# Side-chain swaps in a nanobody designed against an Acinetobacter TusA family protein

The surface covered by the binder consists mainly of β-strands, where exposed isoleucines lie among polar and charged side chains, with loops at the margins. It belongs to a sulfurtransferase TusA family protein from Acinetobacter, and the binder is a nanobody (VHH).

Target sequence: MTDPNATFIEIDAIGKPCPMPLLMLKRAIKSAPAQQKFCLKASDPNSEIDILRYCQLQKRQCQMIKISEHELHYIIE

Starting nanobody: QVQLQESGGGLVQAGGSLRLSCAASGRTSSIKTMGWFRQAPGTEREFVAAILRRYGLTYYADSVKGRFTISIDKAKNTVYLQMNSLKPEDTAVYYCAAAGDYTVLGDYDYWGQGTQVTVSS

Predicted starting complex, target first:
């Protein structure tokens, strides 16, 4: 637990249109331990509302970071 | 305001290592991102690495992945850049930068004065 990058599972949804990034997140959360953290990488900005809403329902913090015009990272803990 | 002070630059042979430090002072609680940029003469300043203070997540330019490691000591408000396997093309002035928002390639609010790194062949 000393390497912050090692505690986040990356979910690569780059290039996937809605609703794929959300579906991939749902699958990852269901498959992981309750406290597992994620970094969801997505391109479609239209996914933001659904991702944030789903994180709220799962009682998880979610921070979006725009890396570039076609790369958004959602940090989920 | 935030002030950034770089140190650790110098002359090193190709294949060698250097560790840069950047100490932040002032209103450091507002800092969310710290990073390193570099600029060689006649070129534009380029992104090297960044770290998100809260999350500890790190980001690197492709040209330095696997050779450079950014880290942070939150207690000392100090960010480090461990540079291994240095190449002559790594020669540049290295700048520390900090932002009050989460950013990687975007705008940074505060900049250090720079420290020279020279890699001889």
């Amino acid at each position: 637990m000393t390497d912050p990058n090692a505690t986040f599972i990356e979910i690569d949804a780059i290039g996937k249109p809605c609703p794929m990034p959300l579906l991939m997140l749902k699958r990852a959360i269901k498959s992981a331990p309750a406290q597992q953290k994620f970094c969801l990488k997505a391109s479609d900005p239209n996914s933001e509302i659904d991702i944030l809403r789903y994180c709220q329902l799962q009682k998880r913090q979610c921070q979006m970071i725009k890396i570039s015009e076609h790369e958004l990272h959602y940090i989920i803990e | 305001q935030v002030q950034l002070q770089e140190s650790g630059g110098g002359l090193v042979q190709a294949g060698g290592s250097l560790r840069l430090s950047c100490a932040a002072s002032g209103r450091t609680s507002s800092i969310k991102t710290m990073g390193w940029f570099r600029q060689a003469p006649g070129t534009e300043r380029e992104f090297v690495a960044a770290i998100l203070r809260r999350y500890g997540l790190t980001y690197y330019a492709d040209s330095v992945k696997g050779r450079f490691t950014i880290s942070i000591d939150k207690a000392k408000n100090t960010v480090y850049l461990q540079m291994n396997s240095l190449k002559p093309e790594d020669t540049a002035v290295y700048y520390c930068a900090a932002a009050g928002d989460y950013t990687v390639l975007g705008d940074y609010d505060y900049w250090g004065q720079g420290t020279q790194v020279t890699v001889s062949s």

All structures and binding effects described here are computational predictions that only experiments could confirm. Residues are numbered sequentially along each chain, without an antibody numbering scheme. Each design is made from, and compared with, the best one so far, called the reference.

## CDR2 near target Phe8 and Ile75

The first swap, L57N, replaces a CDR2 leucine that rests against target Asn5, Phe8 and Ile75. The design underperforms the starting nanobody in silico by a wide margin. No reliable bound arrangement is predicted, possibly because a polar amide is a poor partner for the nonpolar Phe8 and Ile75.

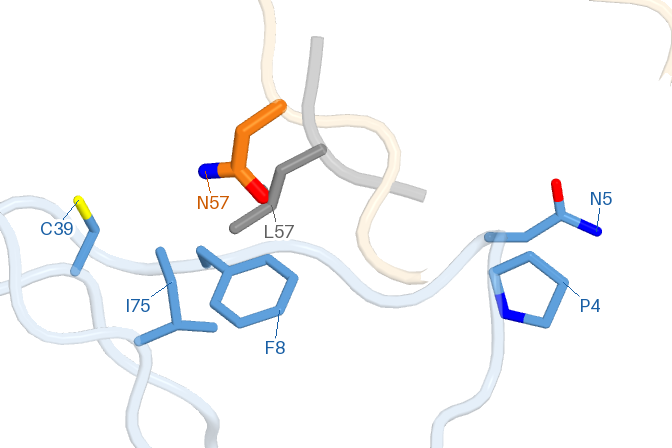
L57N is shown with target Asn5, Phe8 and Ile75, with the old side chain in gray, the new one in orange and target residues in blue. These views use one predicted model apiece and draw its polar contacts as dashes; a bond that most other predictions lack is treated as absent in the text.

Binder Tyr55 lies across target Phe8, Gln63, Ile75 and Glu77, and Y55S exchanges it for serine. The swap is computed to be strongly unfavorable. The nanobody again cannot be placed with confidence; serine keeps a hydroxyl but probably cannot cover the surface that the ring spans.

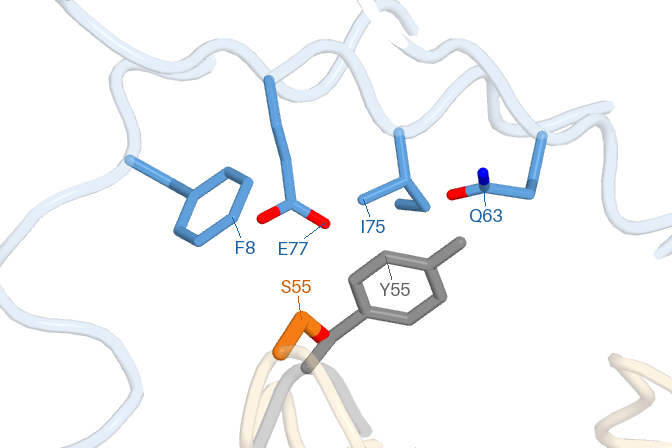
Y55S is shown with target Phe8, Gln63, Ile75 and Glu77.

## CDR3 position 106

G106I places isoleucine at a CDR3 glycine that has no persistent contact with the target. This design outperforms the starting nanobody in silico and becomes the reference. Ile106 lies against target Lys66, Ser68 and Glu69. Binder Tyr102 and Val104 also gain main-chain hydrogen bonds to the backbone of target Lys66, and binder Thr103 bonds to that backbone too, while binder Tyr55 loses touch with target Phe8. The added side chain may help seat CDR3 along the target strand, so that the predicted benefit extends beyond the swapped position.

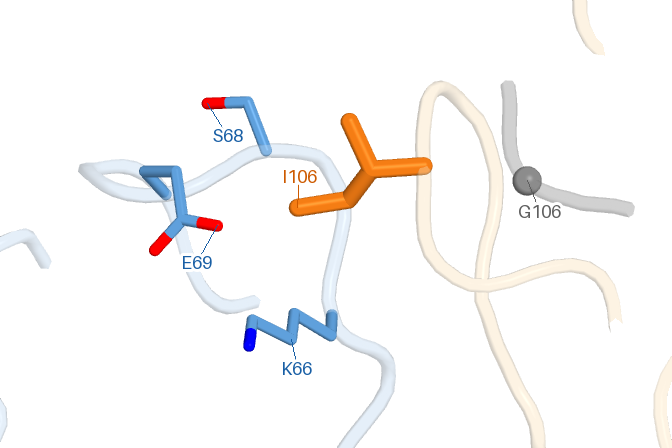
G106I is shown with target Lys66, Ser68 and Glu69.

## CDR2 and Tyr102 across the strands

In the new reference, binder Leu57 touches target Ile75, and L57I moves the branch point of its side chain. The swap is computed to be roughly neutral and is not retained. Ile57 keeps the Ile75 contact, which, together with the asparagine result, suggests that nonpolar character matters more here than exact shape.

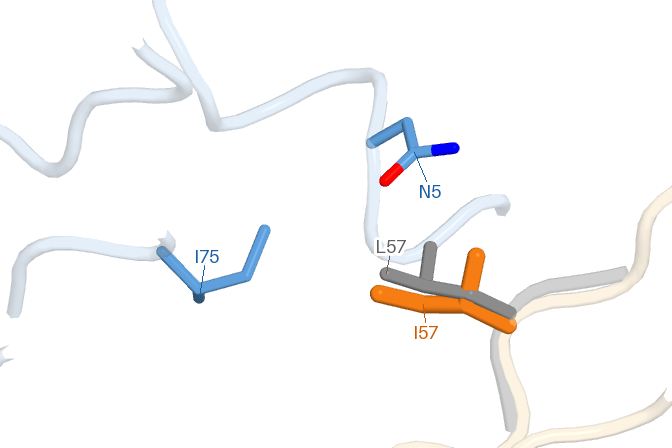
L57I is shown with target Asn5 and Ile75.

Y55D puts aspartate in place of the tyrosine that now contacts target Gln63 and Ile75. In silico, the design underperforms the reference. Asp55 sits close to target Glu77, so repulsion between negative charges probably adds to the loss of the ring.

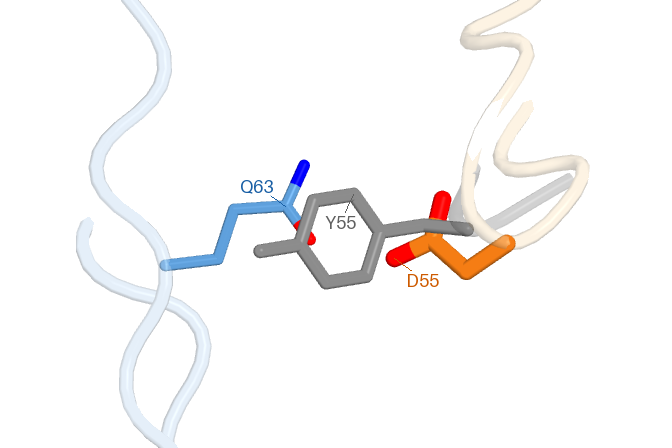
Y55D is shown near target Gln63, with the old binder superimposed on the new pose.

Y55F/Y59K/Y102N changes three binder tyrosines. Tyr55 touches target Gln63 and Ile75, Tyr59 rests on target Ile67, and Tyr102 covers target Gln63 and Ile65 while bonding to the Lys66 backbone. The combination is computed to be unfavorable. Phe55 contacts Gln63 and Ile65, Lys59 only grazes target Ile67 and His73, and Asn102 keeps Ile65 and the backbone bond but loses Gln63. Binder Leu57 also leaves target Ile75. Reduced packing is a plausible cause, though this design alone cannot apportion it among the swaps.

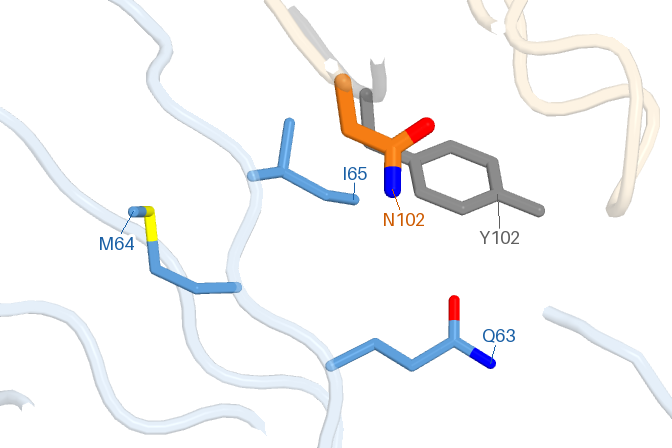
Y102N is shown with target Gln63, Met64 and Ile65.

Made alone, Y59K replaces the ring on target Ile67 with a flexible, positively charged chain. It underperforms in silico. Lys59 finds no lasting partner, and binder Tyr55 and Leu57 both lose target Ile75. Tyr59 therefore seems to help position its CDR2 neighbors, and its removal may account for at least part of the preceding result.

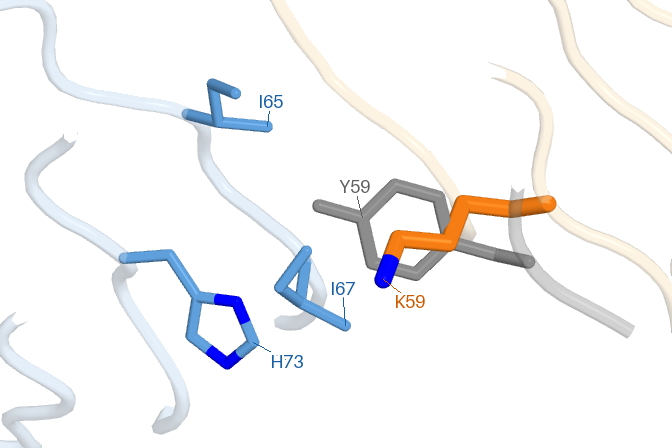
Y59K is shown with target Ile65, Ile67 and His73.

Binder Arg54 forms a salt bridge with target Glu77, and R54Q substitutes an uncharged amide. The design performs about as well as the reference in silico, and arginine stays. Gln54 makes no stable contact, so the bridge appears to contribute little, perhaps because water competes well for both charges.

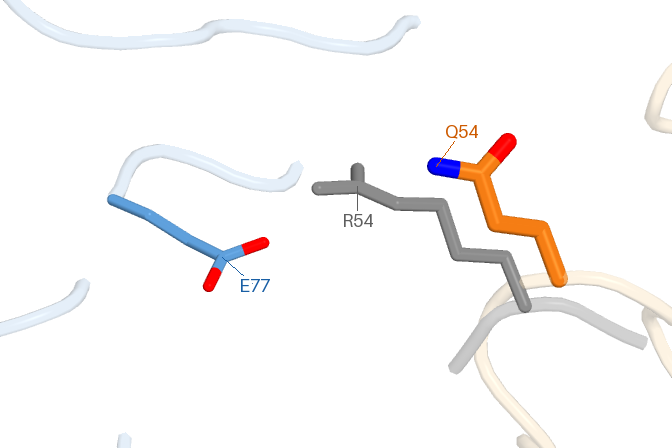
R54Q is shown with target Glu77.

## Both loops around target Ile65 and Ile67

L105K replaces a CDR3 leucine that touches target Ile67 and shares a main-chain hydrogen bond with it. The swap is computed to be favorable and joins G106I in the reference. Lys105 keeps both interactions, so the contacts do not explain the gain. A positive charge in the general vicinity of target Glu69 could help, but no such salt bridge is modelled.

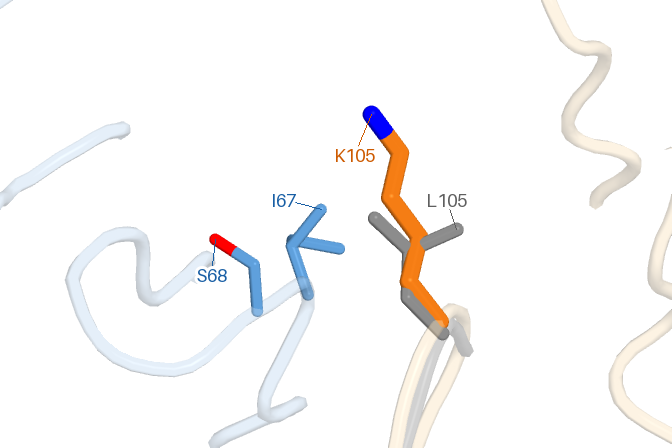
L105K is shown with target Ile67 and Ser68.

L57P/Y59L/T103P alters residues that respectively touch target Ile75, touch target Ile67 and hydrogen-bond to the backbone of target Lys66. The design greatly underperforms in silico, and no dependable complex emerges. Proline restricts the backbone and lacks an amide hydrogen, so either loop could be distorted, but the prolines cannot be separated from the loss of Tyr59.

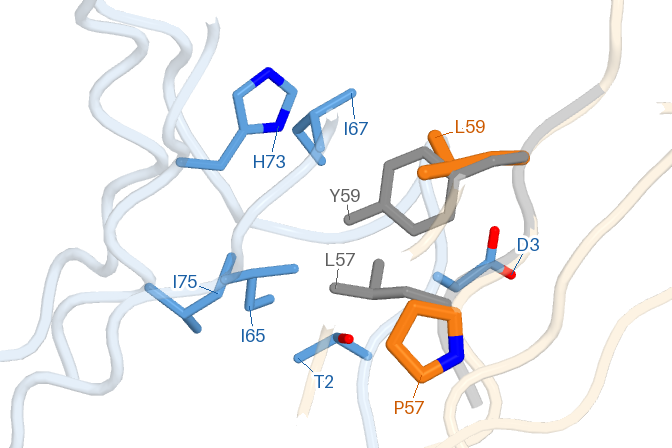
L57P and Y59L are shown with target Ile65, Ile67, His73 and Ile75, with the variant superimposed on the earlier design's pose.

Binder Val104 pairs its backbone with target Lys66 and lies against target Ile67. V104R, which introduces arginine there, is computed to be highly unfavorable. The prediction gives no trustworthy binding geometry, suggesting that a long, charged side chain is hard to accommodate where the backbones meet.

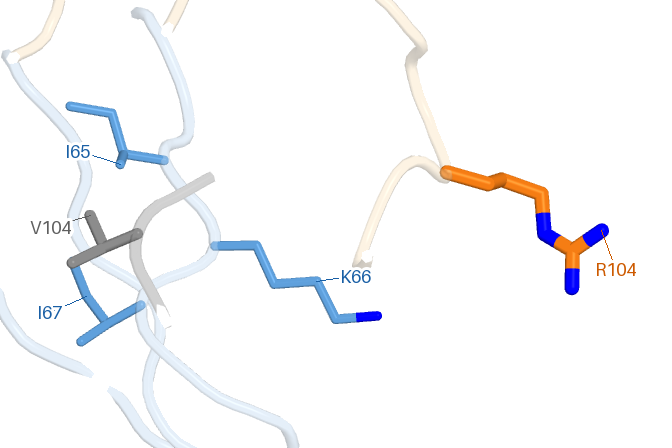
V104R is shown with target Ile65, Lys66 and Ile67, with the variant superimposed on the earlier design's pose.

V104L puts leucine at the same site beside target Lys66 and Ile67, preserving its nonpolar character. This design also underperforms severely in silico, with no convincing placement on the target. Charge alone thus cannot explain both results. Valine's small size or its β-branching, which suits an extended backbone, is more likely what the position needs.

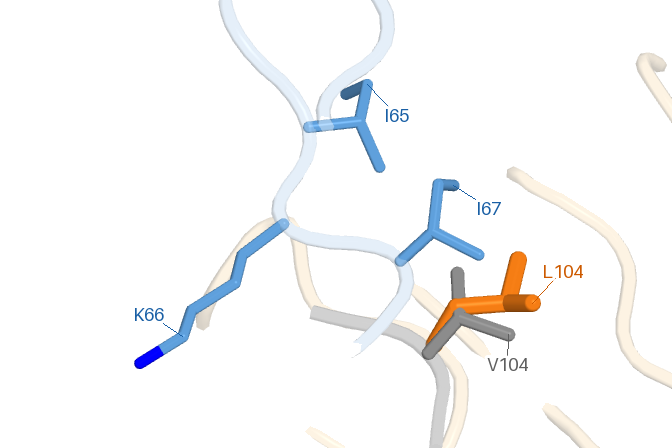
V104L is shown with target Ile65, Lys66 and Ile67.

In CDR2, L52F replaces a leucine that contacts target Ile65. The computed effect is strongly unfavorable. Phe52 still reaches Ile65, but binder Tyr55 loses target Gln63 and binder Leu57 loses target Ile75. The larger ring may prop the rest of the loop away from the surface.

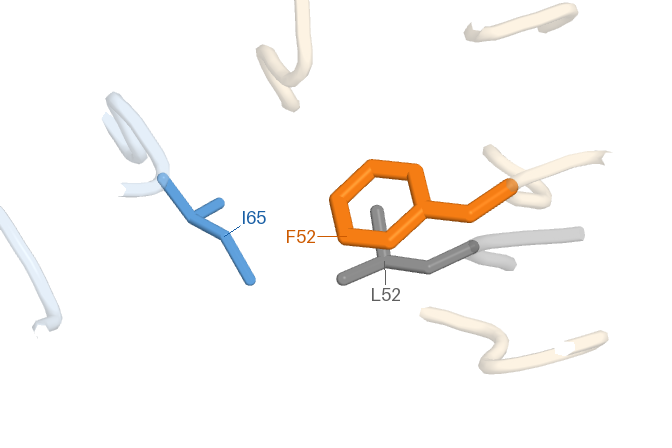
L52F is shown with target Ile65.

Y55V/Y59I/I106L involves both loops. In the current reference, Tyr55 touches target Gln63, Tyr59 touches target Ile67, and Ile106 touches target Lys66, Ser68 and Glu69. The design underperforms in silico by a large margin. Leu106 keeps the same partners, whereas Val55 and Ile59 have no persistent ones and binder Leu57 loses target Ile75. The pattern points toward the missing aromatic rings, although no swap is isolated.

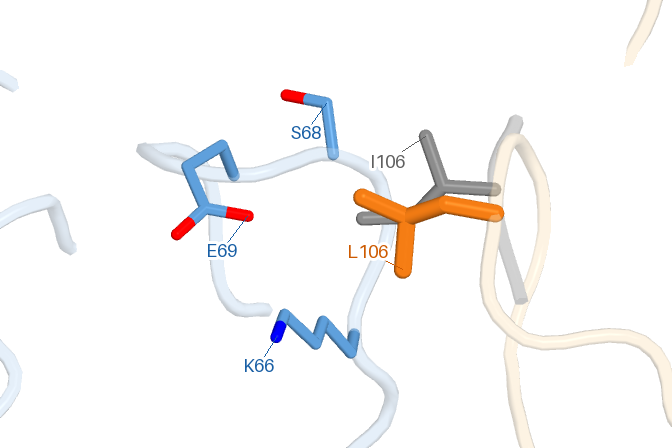
I106L is shown with target Lys66, Ser68 and Glu69.

## The strand face and its margins

G56I/Y102W/T103Y enlarges three binder residues. Gly56 has no regular partner, Tyr102 covers target Gln63 and Ile65, and both Tyr102 and Thr103 bond to the backbone of target Lys66. Together the swaps are computed to be unfavorable. Ile56 reaches target Pro4, Trp102 preserves the tyrosine's interactions, and Tyr103 leans on Lys66 without the hydrogen bond. Losing that bond may outweigh the added packing.

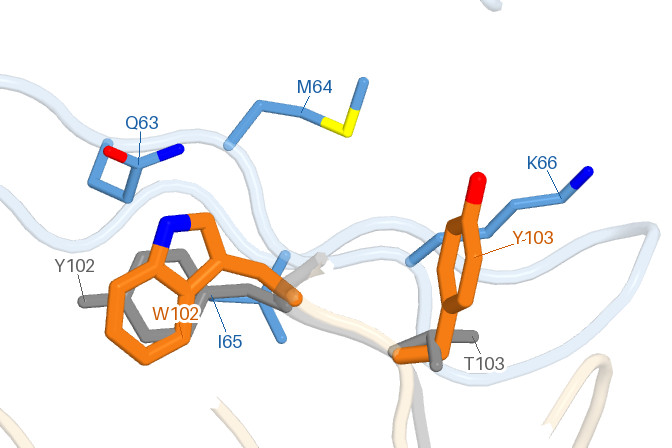
Y102W and T103Y are shown with target Gln63, Met64, Ile65 and Lys66.

G56S adds a small polar side chain at the same noncontacting glycine. The design is about level with the reference in silico and is not carried forward. Ser56 likewise makes no lasting contact, and the loop apparently does not require glycine here.

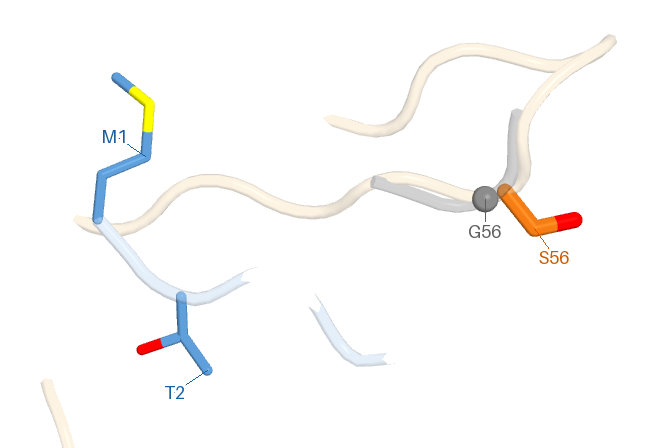
G56S is shown with target Met1 and Thr2.

Y102W on its own enlarges the ring over target Gln63 and Ile65. Its computed effect is essentially neutral, so tyrosine remains. Trp102 keeps the packing and the backbone bond to target Lys66 and adds a hydrogen bond to Gln63, while binder Leu57 regains target Phe8. These extra contacts bring no clear predicted benefit. The result also suggests that the penalty of G56I/Y102W/T103Y comes from the other swaps or from their combination with tryptophan.

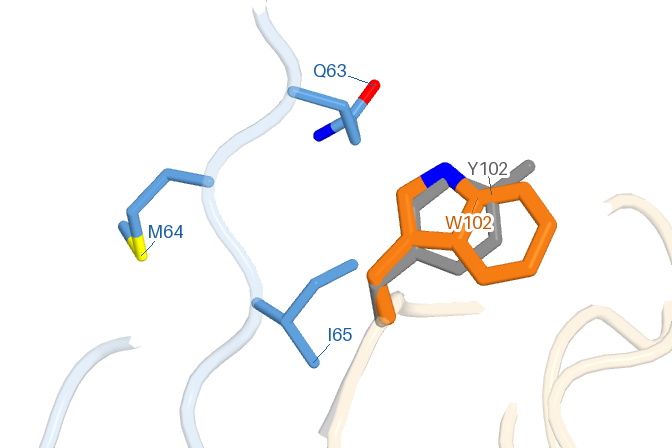
Y102W is shown with target Gln63, Met64 and Ile65.

Y59R exchanges the tyrosine on target Ile67 for arginine. In silico, it underperforms the reference by a wide margin. Arg59 makes only glancing contact with target Asn5, Cys39 and His73. As with lysine, a flexible charged chain seems a poor substitute for a ring lying on isoleucine.

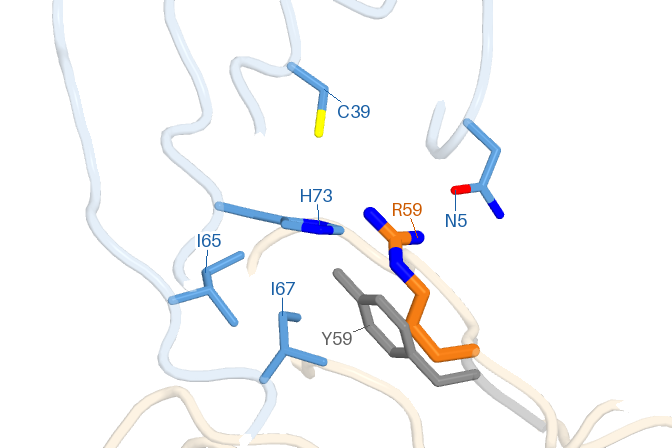
Y59R is shown with target Asn5, Cys39, Ile67 and His73.

T33A/L52I/D101K makes a swap in each CDR. Binder Leu52 touches target Ile65, while binder Thr33 and Asp101 have no consistent contact with the target. The design outperforms the reference in silico, and all three swaps are kept. Ile52 still touches Ile65, and neither Ala33 nor Lys101 gains a steady partner, so the contacts leave the improvement unexplained. A closer fit, altered loop shape or more positive charge could contribute, but no single swap can be credited.

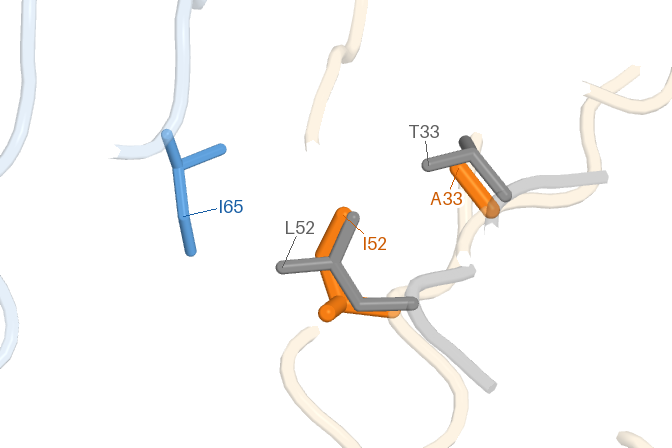
L52I and T33A are shown with target Ile65.

## The complete interface

The best design overall carries T33A/L52I/D101K/L105K/G106I. It far outperforms the starting nanobody in silico, and its interface is predicted with confidence.

Final nanobody: QVQLQESGGGLVQAGGSLRLSCAASGRTSSIKAMGWFRQAPGTEREFVAAIIRRYGLTYYADSVKGRFTISIDKAKNTVYLQMNSLKPEDTAVYYCAAAGKYTVKIDYDYWGQGTQVTVSS

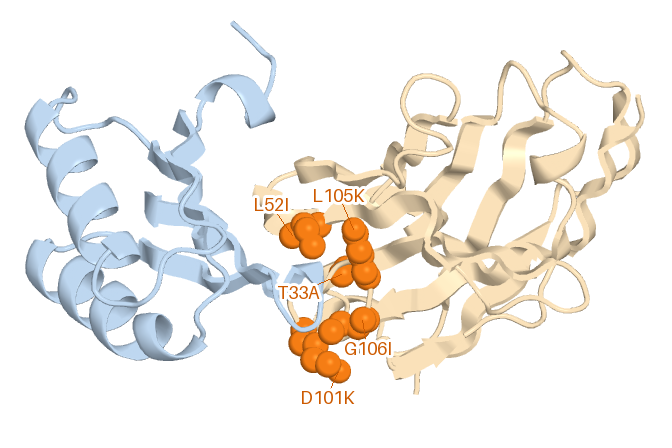
The final complex is shown with the target in pale blue, the binder in pale orange and the side chains that differ from the start as orange spheres.

The predictions favor a binder whose CDR3 runs along the backbone of target Lys66 and Ile67, hydrogen-bonded through binder residues 102 to 105. Within this stretch, position 102 accepts tyrosine or tryptophan over target Gln63 and Ile65, Thr103 supplies a hydrogen bond, position 104 favors compact valine, and lysine is preferred to leucine at 105. Isoleucine is preferred to glycine at 106, where it reaches target Lys66, Ser68 and Glu69. Binder Asp107 forms a salt bridge with target Lys66 in the final model, though its contribution is untested.

In CDR2, the predictions favor covering the target's isoleucines with nonpolar and aromatic groups. That means leucine or isoleucine at binder position 52 against Ile65 and at 57 against Ile75, with tyrosine at 55 over Gln63 and Ile75 and at 59 over Ile67. Binder position 54 tolerates glutamine despite losing its salt bridge to target Glu77, and position 56 tolerates serine.

The computed results argue against enlarging binder Val104, placing phenylalanine at 52, using small polar or acidic residues at 55, introducing asparagine at 57, or putting a positive charge at 59. Prolines at 57 and 103 and aliphatic replacements for the CDR2 tyrosines also look unfavorable, although that evidence comes only from combined swaps.